The target was 8-oxo-dGTP diphosphatase from Allobacillus.

Target sequence: MEMKMKIRQMAVALLYKNGKVLFVQRDEHRTLLPGYLVPVGGHIEPGELNEPAQACVREIYEETGIREEEIDGLRLKYIIYRMKDEEVRVQYMFVGDVLTDRKLVNSDDEELVWLSSNELQNKKVTYACYSAVRHFEELGIQDDEIYLGTMNRLDGELHMSWAMLQDG

Starting minibinder sequence: MRKLTEEQKKQAAELVVRHHRIAKSNGKRVRADSWRNALRVITGAEDPESPEFIALVAYVKERVEKEMS

The predicted pose of the binder on its target:
């Protein structure tokens, strides 16, 4: 066994339309995040490690059929770090506005659903995802900066810290 | 705080360098020390003033600055 860290990287998108974000409703029998609502996205492939935007566009198309030209202002907004079982998990989170009104066709066994941030309060979503949606709507939407998100335990509770990446 | 091996320190620096480049390629100006919180996550450091954590931050900062020069 190599003495290397385990690193997992994902590209996901907060796709907005009419004040709602597009989510994938995961089946209760999935091994990962059963029954959770997750943003569109997935694992970055080895050839995409330096091109998370390419991974994001691929995942959006695979899961929803939405093409990049049907999204206004698709851009990297957050790079999020967290630890899970000694694995470093990095999530590149993109934001963009969906332009198409056509009915979206999802992949097998998973529904696509549009939800506002208020509707998320009673749903199974990850803390990182909920925190990112809130940060974007409260602060991040006001600028084009990229934010570093970090998950820590503070007094036994999970906290997300958000810091703008900027030239000092 | 989790102690990183020398190989793991190199991995952490490579990861940060990659993300620094990605952020810059999106037209953003990024400071080498903007990644301190990421290193806190990787190590689980509760005390960001510990000598071990400060040394790691300095090591990674130097690697980022060298790679971006």

All structures and binding changes here were computed from modelled interfaces, and none was measured.

The first trial made Glu7→Gln + Gln8→Arg + Arg31→Gln in the binder. Glu7 and Gln8 had rested against target Lys4, Gln8 also against Met5, and Arg31 against target Asp167 and Gly168. Under these substitutions, predicted affinity fell sharply, so the starting design remained the baseline. Gln7 added contact with target Glu2, but Arg8 only grazed the target. Gln31 kept the old neighbours, though without a positive charge to complement Asp167, which may have contributed.

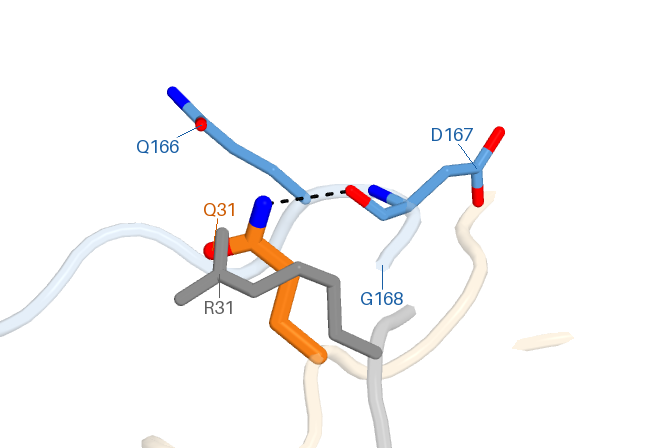
Arg31→Gln beside target Gln166, Asp167 and Gly168, with the old side chain gray, the new one orange and target residues blue. Throughout, dashed lines are the polar contacts of just the one model drawn; the description keeps to bonds found in a majority of the models.

Next came Ile22→Leu + Arg29→Lys + Arg31→Leu. Ile22 had packed against target Pro52 and Tyr92, while both arginines met target Asp167, Arg29 through a salt bridge and a backbone hydrogen bond. Modelled affinity afterwards stood far below the baseline's. Leu22 kept its partners, but Lys29 and Leu31 shifted to target Gln166. Losing the Asp167 salt bridge and the charge at position 31 was a plausible cost.

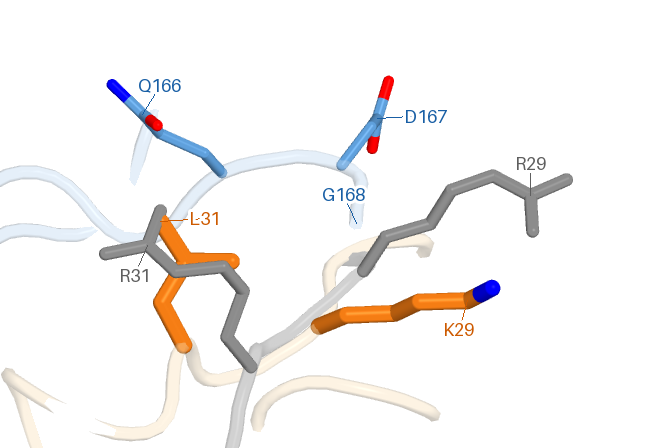
Arg31→Leu and Arg29→Lys with target Gln166, Asp167 and Gly168.

The third trial was His19→Thr + Ser34→Asn + Asn37→Ala. His19 had hydrogen-bonded to target Gln9, Tyr81 and Tyr92 and packed against Ile79 and Val90. Ser34 had skimmed target Leu148, Leu165 and Gln166, and Asn37 had leaned on target Thr150. Predicted affinity improved, and this design became the baseline. Thr19 kept Ile79 and the bonds to both tyrosines, Asn34 settled against Leu165, and Ala37 hardly reached Thr150. Binder Arg21 also gained a hydrogen bond to target Asn50. The compact threonine may have fitted better between the tyrosines, although its effect was not isolated.

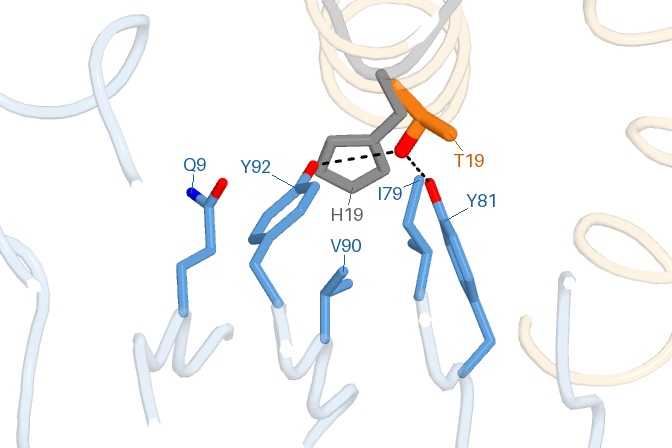
His19→Thr among target Gln9, Ile79, Tyr81, Val90 and Tyr92.

Glu7→Leu + Gln8→Ile + Arg29→Tyr followed. In the new baseline, Glu7 and Gln8 lay along target residues Glu2 to Met5, making hydrogen bonds there, and Arg29 bonded to target Gln166. Under this combination, computed affinity held about steady, and the baseline was kept. Leu7 and Ile8 preserved the packing without the hydrogen bonds, suggesting that those bonds mattered little. Tyr29 retained the backbone bond to Gln166, which needs no particular side chain.

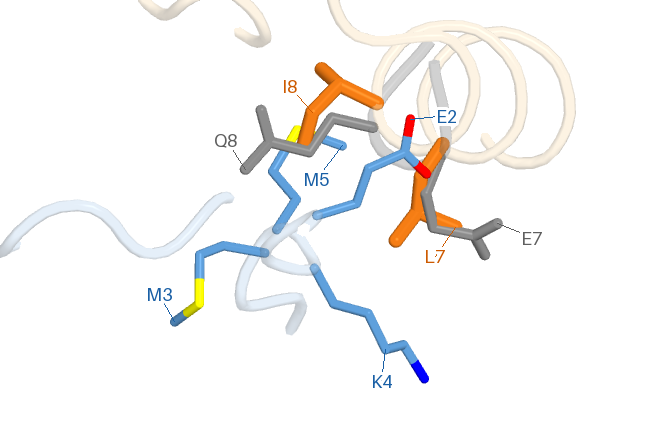
Glu7→Leu and Gln8→Ile along target Glu2, Met3, Lys4 and Met5.

The fifth trial introduced Leu15→Phe + Val30→Thr + Arg31→Glu. Leu15 had nestled against target Ile7, Gln9 and Val90, Val30 against target Leu165, and Arg31 against target Gln166. Predicted affinity then stood well below that of the baseline. Phe15 lost Val90, Thr30 stayed on Leu165, and Glu31 scarcely touched Gln166. The rigid ring may have fitted poorly, and a negative charge at position 31 was probably unwelcome near target Asp167.

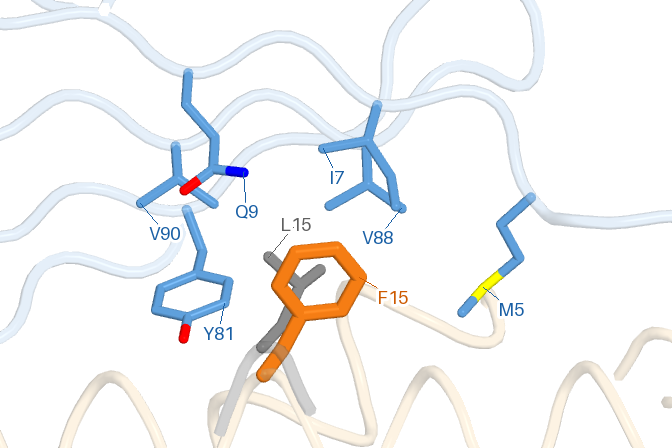
Leu15→Phe with target Ile7, Gln9, Tyr81 and Val90.

Then came Gly27→Ala + Lys28→Glu + Ala38→Asp. Gly27 had shared a backbone hydrogen bond with target Gly168, and Ala38 had sat against target Tyr81. Lys28 had formed salt bridges with target Glu145 and Asp167 while packing against Ile146 and Leu165. Modelled affinity was greatly reduced. No reliable binding pose emerged, so the new contacts were unknown. Reversing a charge between acidic partners, pressing an aspartate against an aromatic ring and restricting a glycine's backbone could each have done harm.

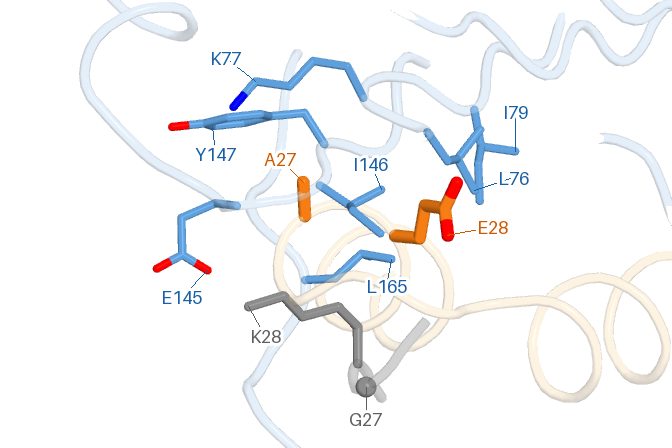
Lys28→Glu and Gly27→Ala, laid onto the earlier design's pose, near target Glu145, Ile146 and Leu165.

The seventh trial combined Lys28→Arg + Arg29→Thr + Ala37→Pro. Lys28 had bridged target Glu145 and Asp167, Arg29 had bonded to target Gln166, and Ala37 had brushed target Thr150. Under these substitutions, predicted affinity was essentially unchanged, and the baseline stayed. Arg28 kept Glu145 and Ile146 and bonded to the backbone of target Asp144. Thr29 made its backbone bond with target Gly168, and Pro37 packed against target Leu148 and Thr150. Arginine apparently served as an adequate replacement for lysine's charge and reach.

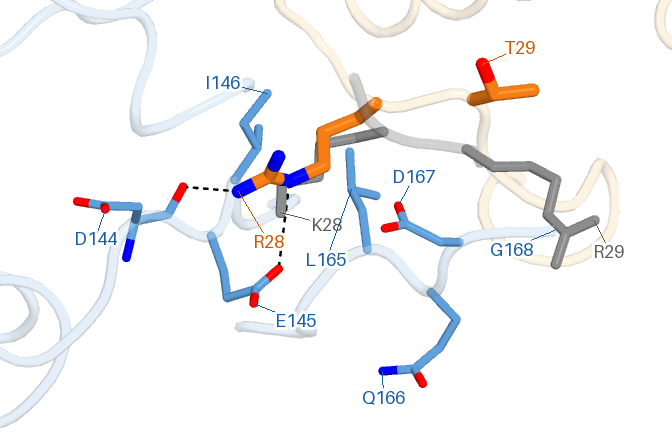
Lys28→Arg and Arg29→Thr with target Asp144, Glu145, Ile146 and Gln166 to Gly168.

Glu7→Ala + Gln8→Glu + Lys28→Pro altered both the residues lining target Glu2 to Met5 and the lysine between the target's acidic side chains. Computed affinity afterwards stood below the baseline's. Ala7 touched only Glu2, Glu8 only Met5, and Pro28 made no lasting contact. Proline offers neither charge nor a long side chain, so the lost salt bridges were a likely cause, alongside the thinner packing at positions 7 and 8.

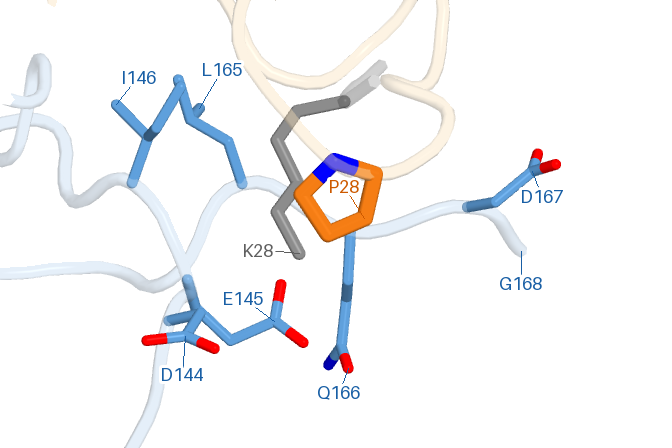
Lys28→Pro near target Glu145, Ile146, Leu165 and Asp167.

The ninth trial made Thr5→Ile + Ala23→Ser + Asn34→Ser. Thr5 had grazed target Glu2 and Met3, Ala23 had grazed target Leu165, and Asn34 had packed against that leucine. Predicted affinity was reduced. Ile5 gained packing on Met3, but both serines made only glancing contact. Serine at position 34 was perhaps too short to cover Leu165, consistent with its light contact in the starting design.

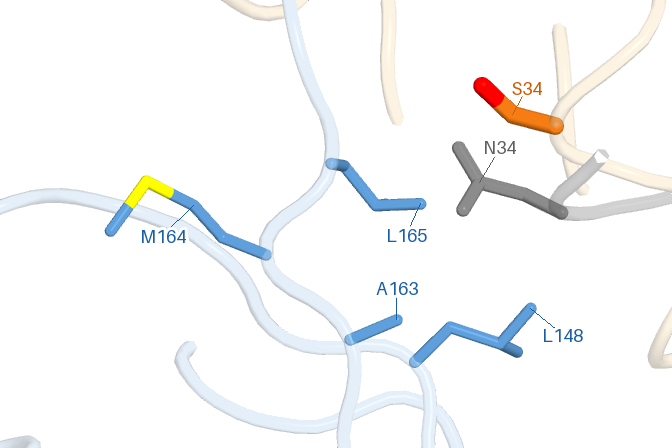
Asn34→Ser beside target Leu148 and Leu165.

Next was Glu7→Gln + Asn26→Arg + Val41→Leu. Glu7 had contacted target Glu2 and Lys4, Asn26 target Leu76 and Ile146, and Val41 target Tyr81, Arg82 and Thr150. Under this set, modelled affinity went down. Gln7 loosened its hold, Arg26 kept the same neighbours, and Leu41 additionally reached target Met83. With packing also gained elsewhere, the contacts did not readily explain the decline.

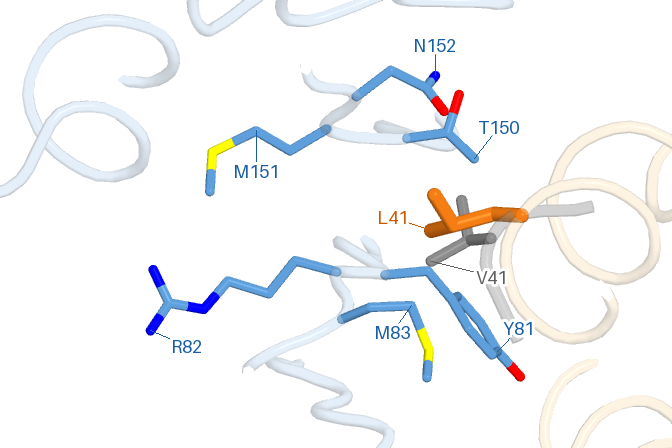
Val41→Leu with target Tyr81, Arg82, Met83 and Thr150.

The eleventh trial was Asn26→Ala + Lys28→Leu + Val30→Tyr. Together, the old residues had covered target Leu76, Ile146 and Leu165, with Lys28 supplying its salt bridges. Predicted affinity then stood lower than the baseline's. Ala26 kept only Leu76, Leu28 kept only Ile146, and Tyr30 left Leu165 for a faint contact with target Gln166. The loop seemed to need both its charge pairing and its close packing.

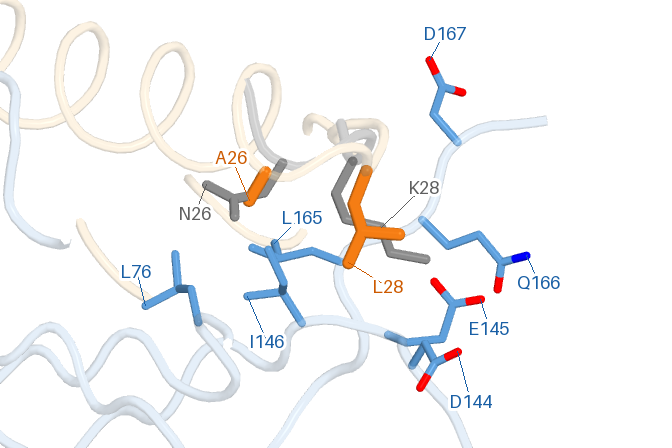
Lys28→Leu and Asn26→Ala with target Leu76, Glu145, Ile146, Leu165 and Asp167.

Glu7→Asp + Leu15→Arg + Arg21→Asn came next. Glu7 had met target Glu2 and Lys4, Leu15 had packed against target Ile7, Gln9 and Val90, and Arg21 had bonded to target Asn50. Computed affinity was much reduced. Asp7 hardly touched the target, and Asn21 lost steady contact. Arg15 hydrogen-bonded to target Gln9 and Tyr92 but left Val90. Those bonds probably could not repay the cost of putting a charge into a largely hydrophobic site.

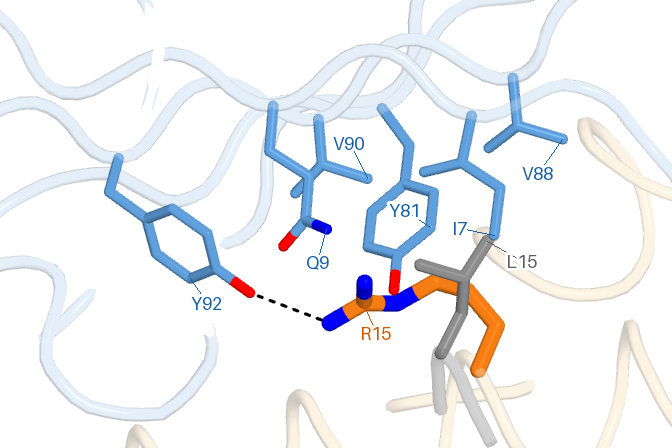
Leu15→Arg among target Ile7, Gln9, Tyr81, Val90 and Tyr92.

The thirteenth trial made Leu15→Lys + Arg18→His + Val41→Thr. Leu15 had occupied the site by target Ile7 and Val90, Arg18 had engaged target Leu49 and Asn50, and Val41 had rested on target Tyr81, Arg82 and Thr150. Under these substitutions, predicted affinity declined. Lys15 kept the packing and bonded to target Gln9 and Tyr92, while binder Thr19 lost its own bond to Tyr92. His18 kept its hydrogen bonds but stopped packing on Leu49, and Thr41 traded Tyr81 for target Asn152. New polar contacts again appeared to be poor compensation for nonpolar side chains.

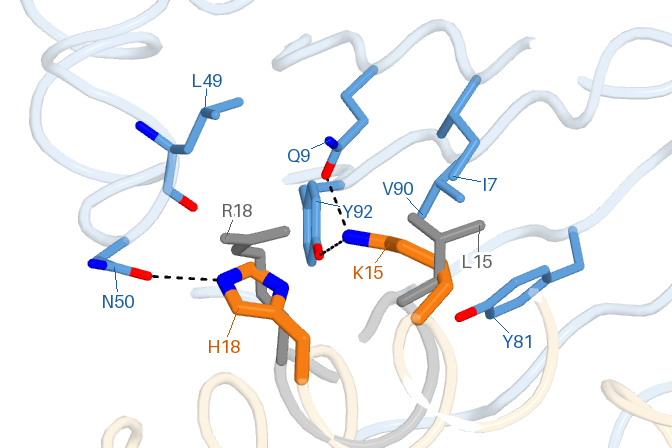
Leu15→Lys and Arg18→His with target Ile7, Gln9, Leu49, Asn50, Val90 and Tyr92.

Then came Arg29→Lys + Trp35→Ile + Arg63→Ala. Arg29 had bonded to target Gln166, whereas Trp35 and Arg63 had no stable target contact in the baseline. Modelled affinity afterwards stood above the baseline's, and this design took its place. Lys29 kept the backbone bond and packed against target Gln166 and Gly168, while Ile35 and Ala63 stayed out of contact. Binder Asn34 gained target Leu148, and binder Val30 lost target Leu165. The benefit may have been partly indirect, and Arg29→Lys could not take sole credit, having also appeared in the poorly performing second trial.

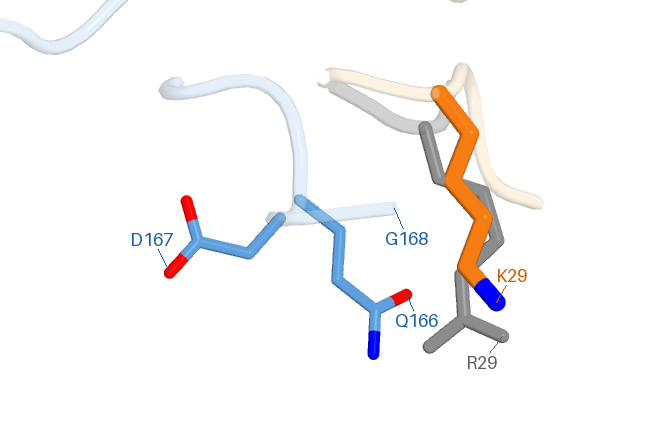
Arg29→Lys beside target Gln166, Asp167 and Gly168.

The fifteenth trial introduced Gln11→Arg + Lys28→Ile + Val41→Ser. Gln11 had packed against target Lys4 and Met5, Lys28 still paired with target Glu145 and Asp167, and Val41 lay against target Tyr81, Arg82 and Thr150. Predicted affinity dropped steeply. Arg11 brought a positive charge close to Lys4, and Ile28 kept hydrophobic contacts but no salt bridges. Ser41 exchanged much of valine's packing for bonds to the target backbone. Repulsion, lost charge pairing and lost packing probably added together.

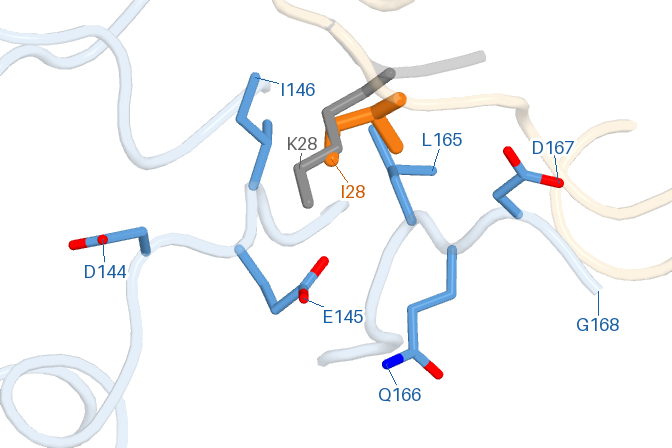
Lys28→Ile with target Glu145, Ile146, Leu165 and Asp167.

Glu6→Pro + Thr19→His + Lys29→Arg followed. Glu6 had just reached target Glu2, Thr19 had bonded to target Tyr81 and Tyr92, and Lys29 had lain against target Gln166 and Gly168. Under this combination, computed affinity went down. Pro6 made no steady contact, Arg29 reproduced the lysine's contacts, and His19 lacked the Tyr92 bond. Together with the third trial, this suggested a preference for threonine at position 19, though the accompanying substitutions left room for doubt.

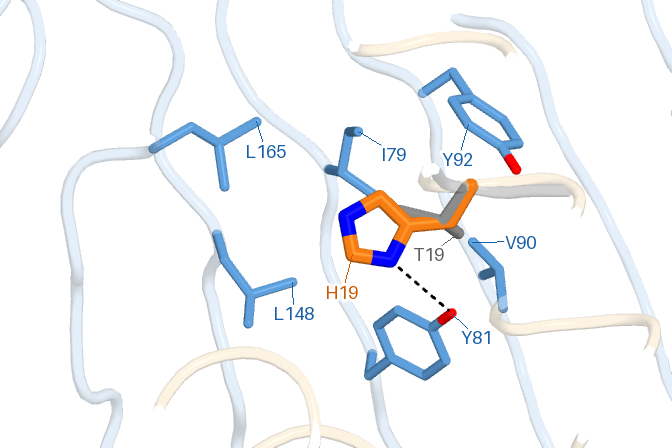
Thr19→His among target Ile79, Tyr81, Val90 and Tyr92.

The seventeenth trial made Glu7→Asp + Arg21→Glu + Arg31→Lys. Glu7 had contacted target Glu2 and Lys4, Arg21 target Asn50, and Arg31 target Gln166. Predicted affinity afterwards stood roughly level with the baseline, which was retained. Asp7 sat near the like charge of Glu2, Glu21 only brushed Asn50, and Lys31 preserved both the Gln166 contact and the positive charge. This tolerance at positions 7 and 21 pointed to Leu15→Arg as the likeliest cause of the twelfth trial's decline.

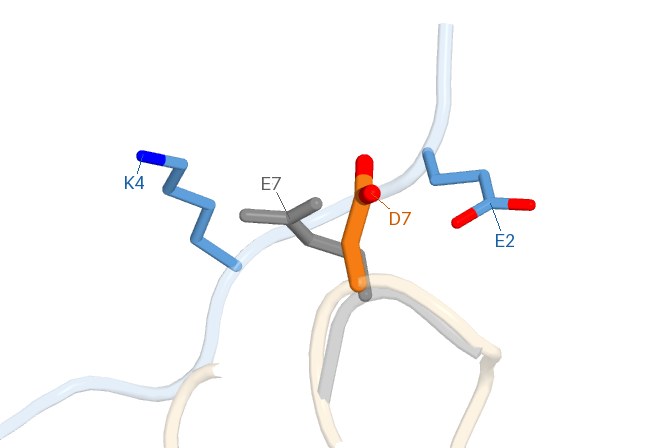
Glu7→Asp near target Glu2 and Lys4.

The best design overall came from the fourteenth trial and carried His19→Thr + Arg29→Lys + Ser34→Asn + Trp35→Ile + Asn37→Ala + Arg63→Ala. Its interface was modelled with confidence, and its predicted affinity was far above that of the starting design.

Final minibinder sequence: MRKLTEEQKKQAAELVVRTHRIAKSNGKKVRADNIRAALRVITGAEDPESPEFIALVAYVKEAVEKEMS

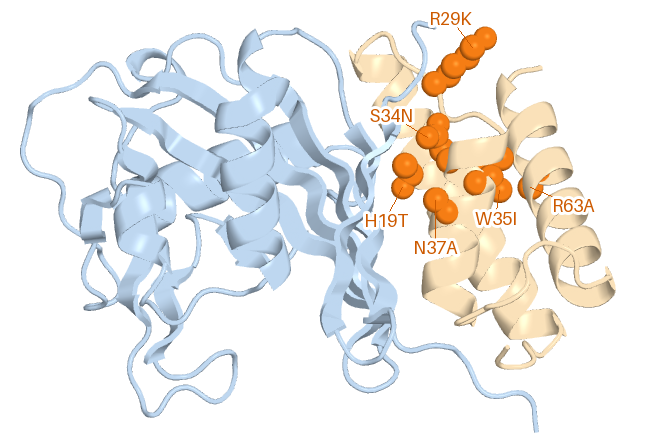
The final complex, with the target pale blue, the binder pale orange and side chains that differ from the start shown as orange spheres.

Although substitutions were always tested in groups, the predictions favored a consistent pattern. On the target's strands around Ile7, Tyr81, Val90 and Tyr92, they favored Leu15 over aromatic or charged replacements, and a compact Thr19 bonding to both tyrosines. Small, nonpolar Ala38 and Val41 suited the surface around target Tyr81, and designs with larger or more polar residues at those positions fared worse. Binder Gln11, Arg18 and Ile22 extended the interface to target Met5, Asn50 and Pro52, respectively.

In the binder's loop, the predictions favored a long, positive side chain at position 28, facing target Glu145 and Asp167 and lying across Ile146, and another lysine or arginine at position 31. Asn34 was preferred to serine beside target Leu148 and Leu165. Position 29 bonded largely through its backbone and accepted varied side chains, while positions 7, 8, 21 and 37 also allowed some freedom. The changes to avoid, on these predictions, were removing or reversing the charge at positions 28 and 31, placing a positive charge beside target Lys4, and giving up snug hydrophobic packing for extra hydrogen bonds.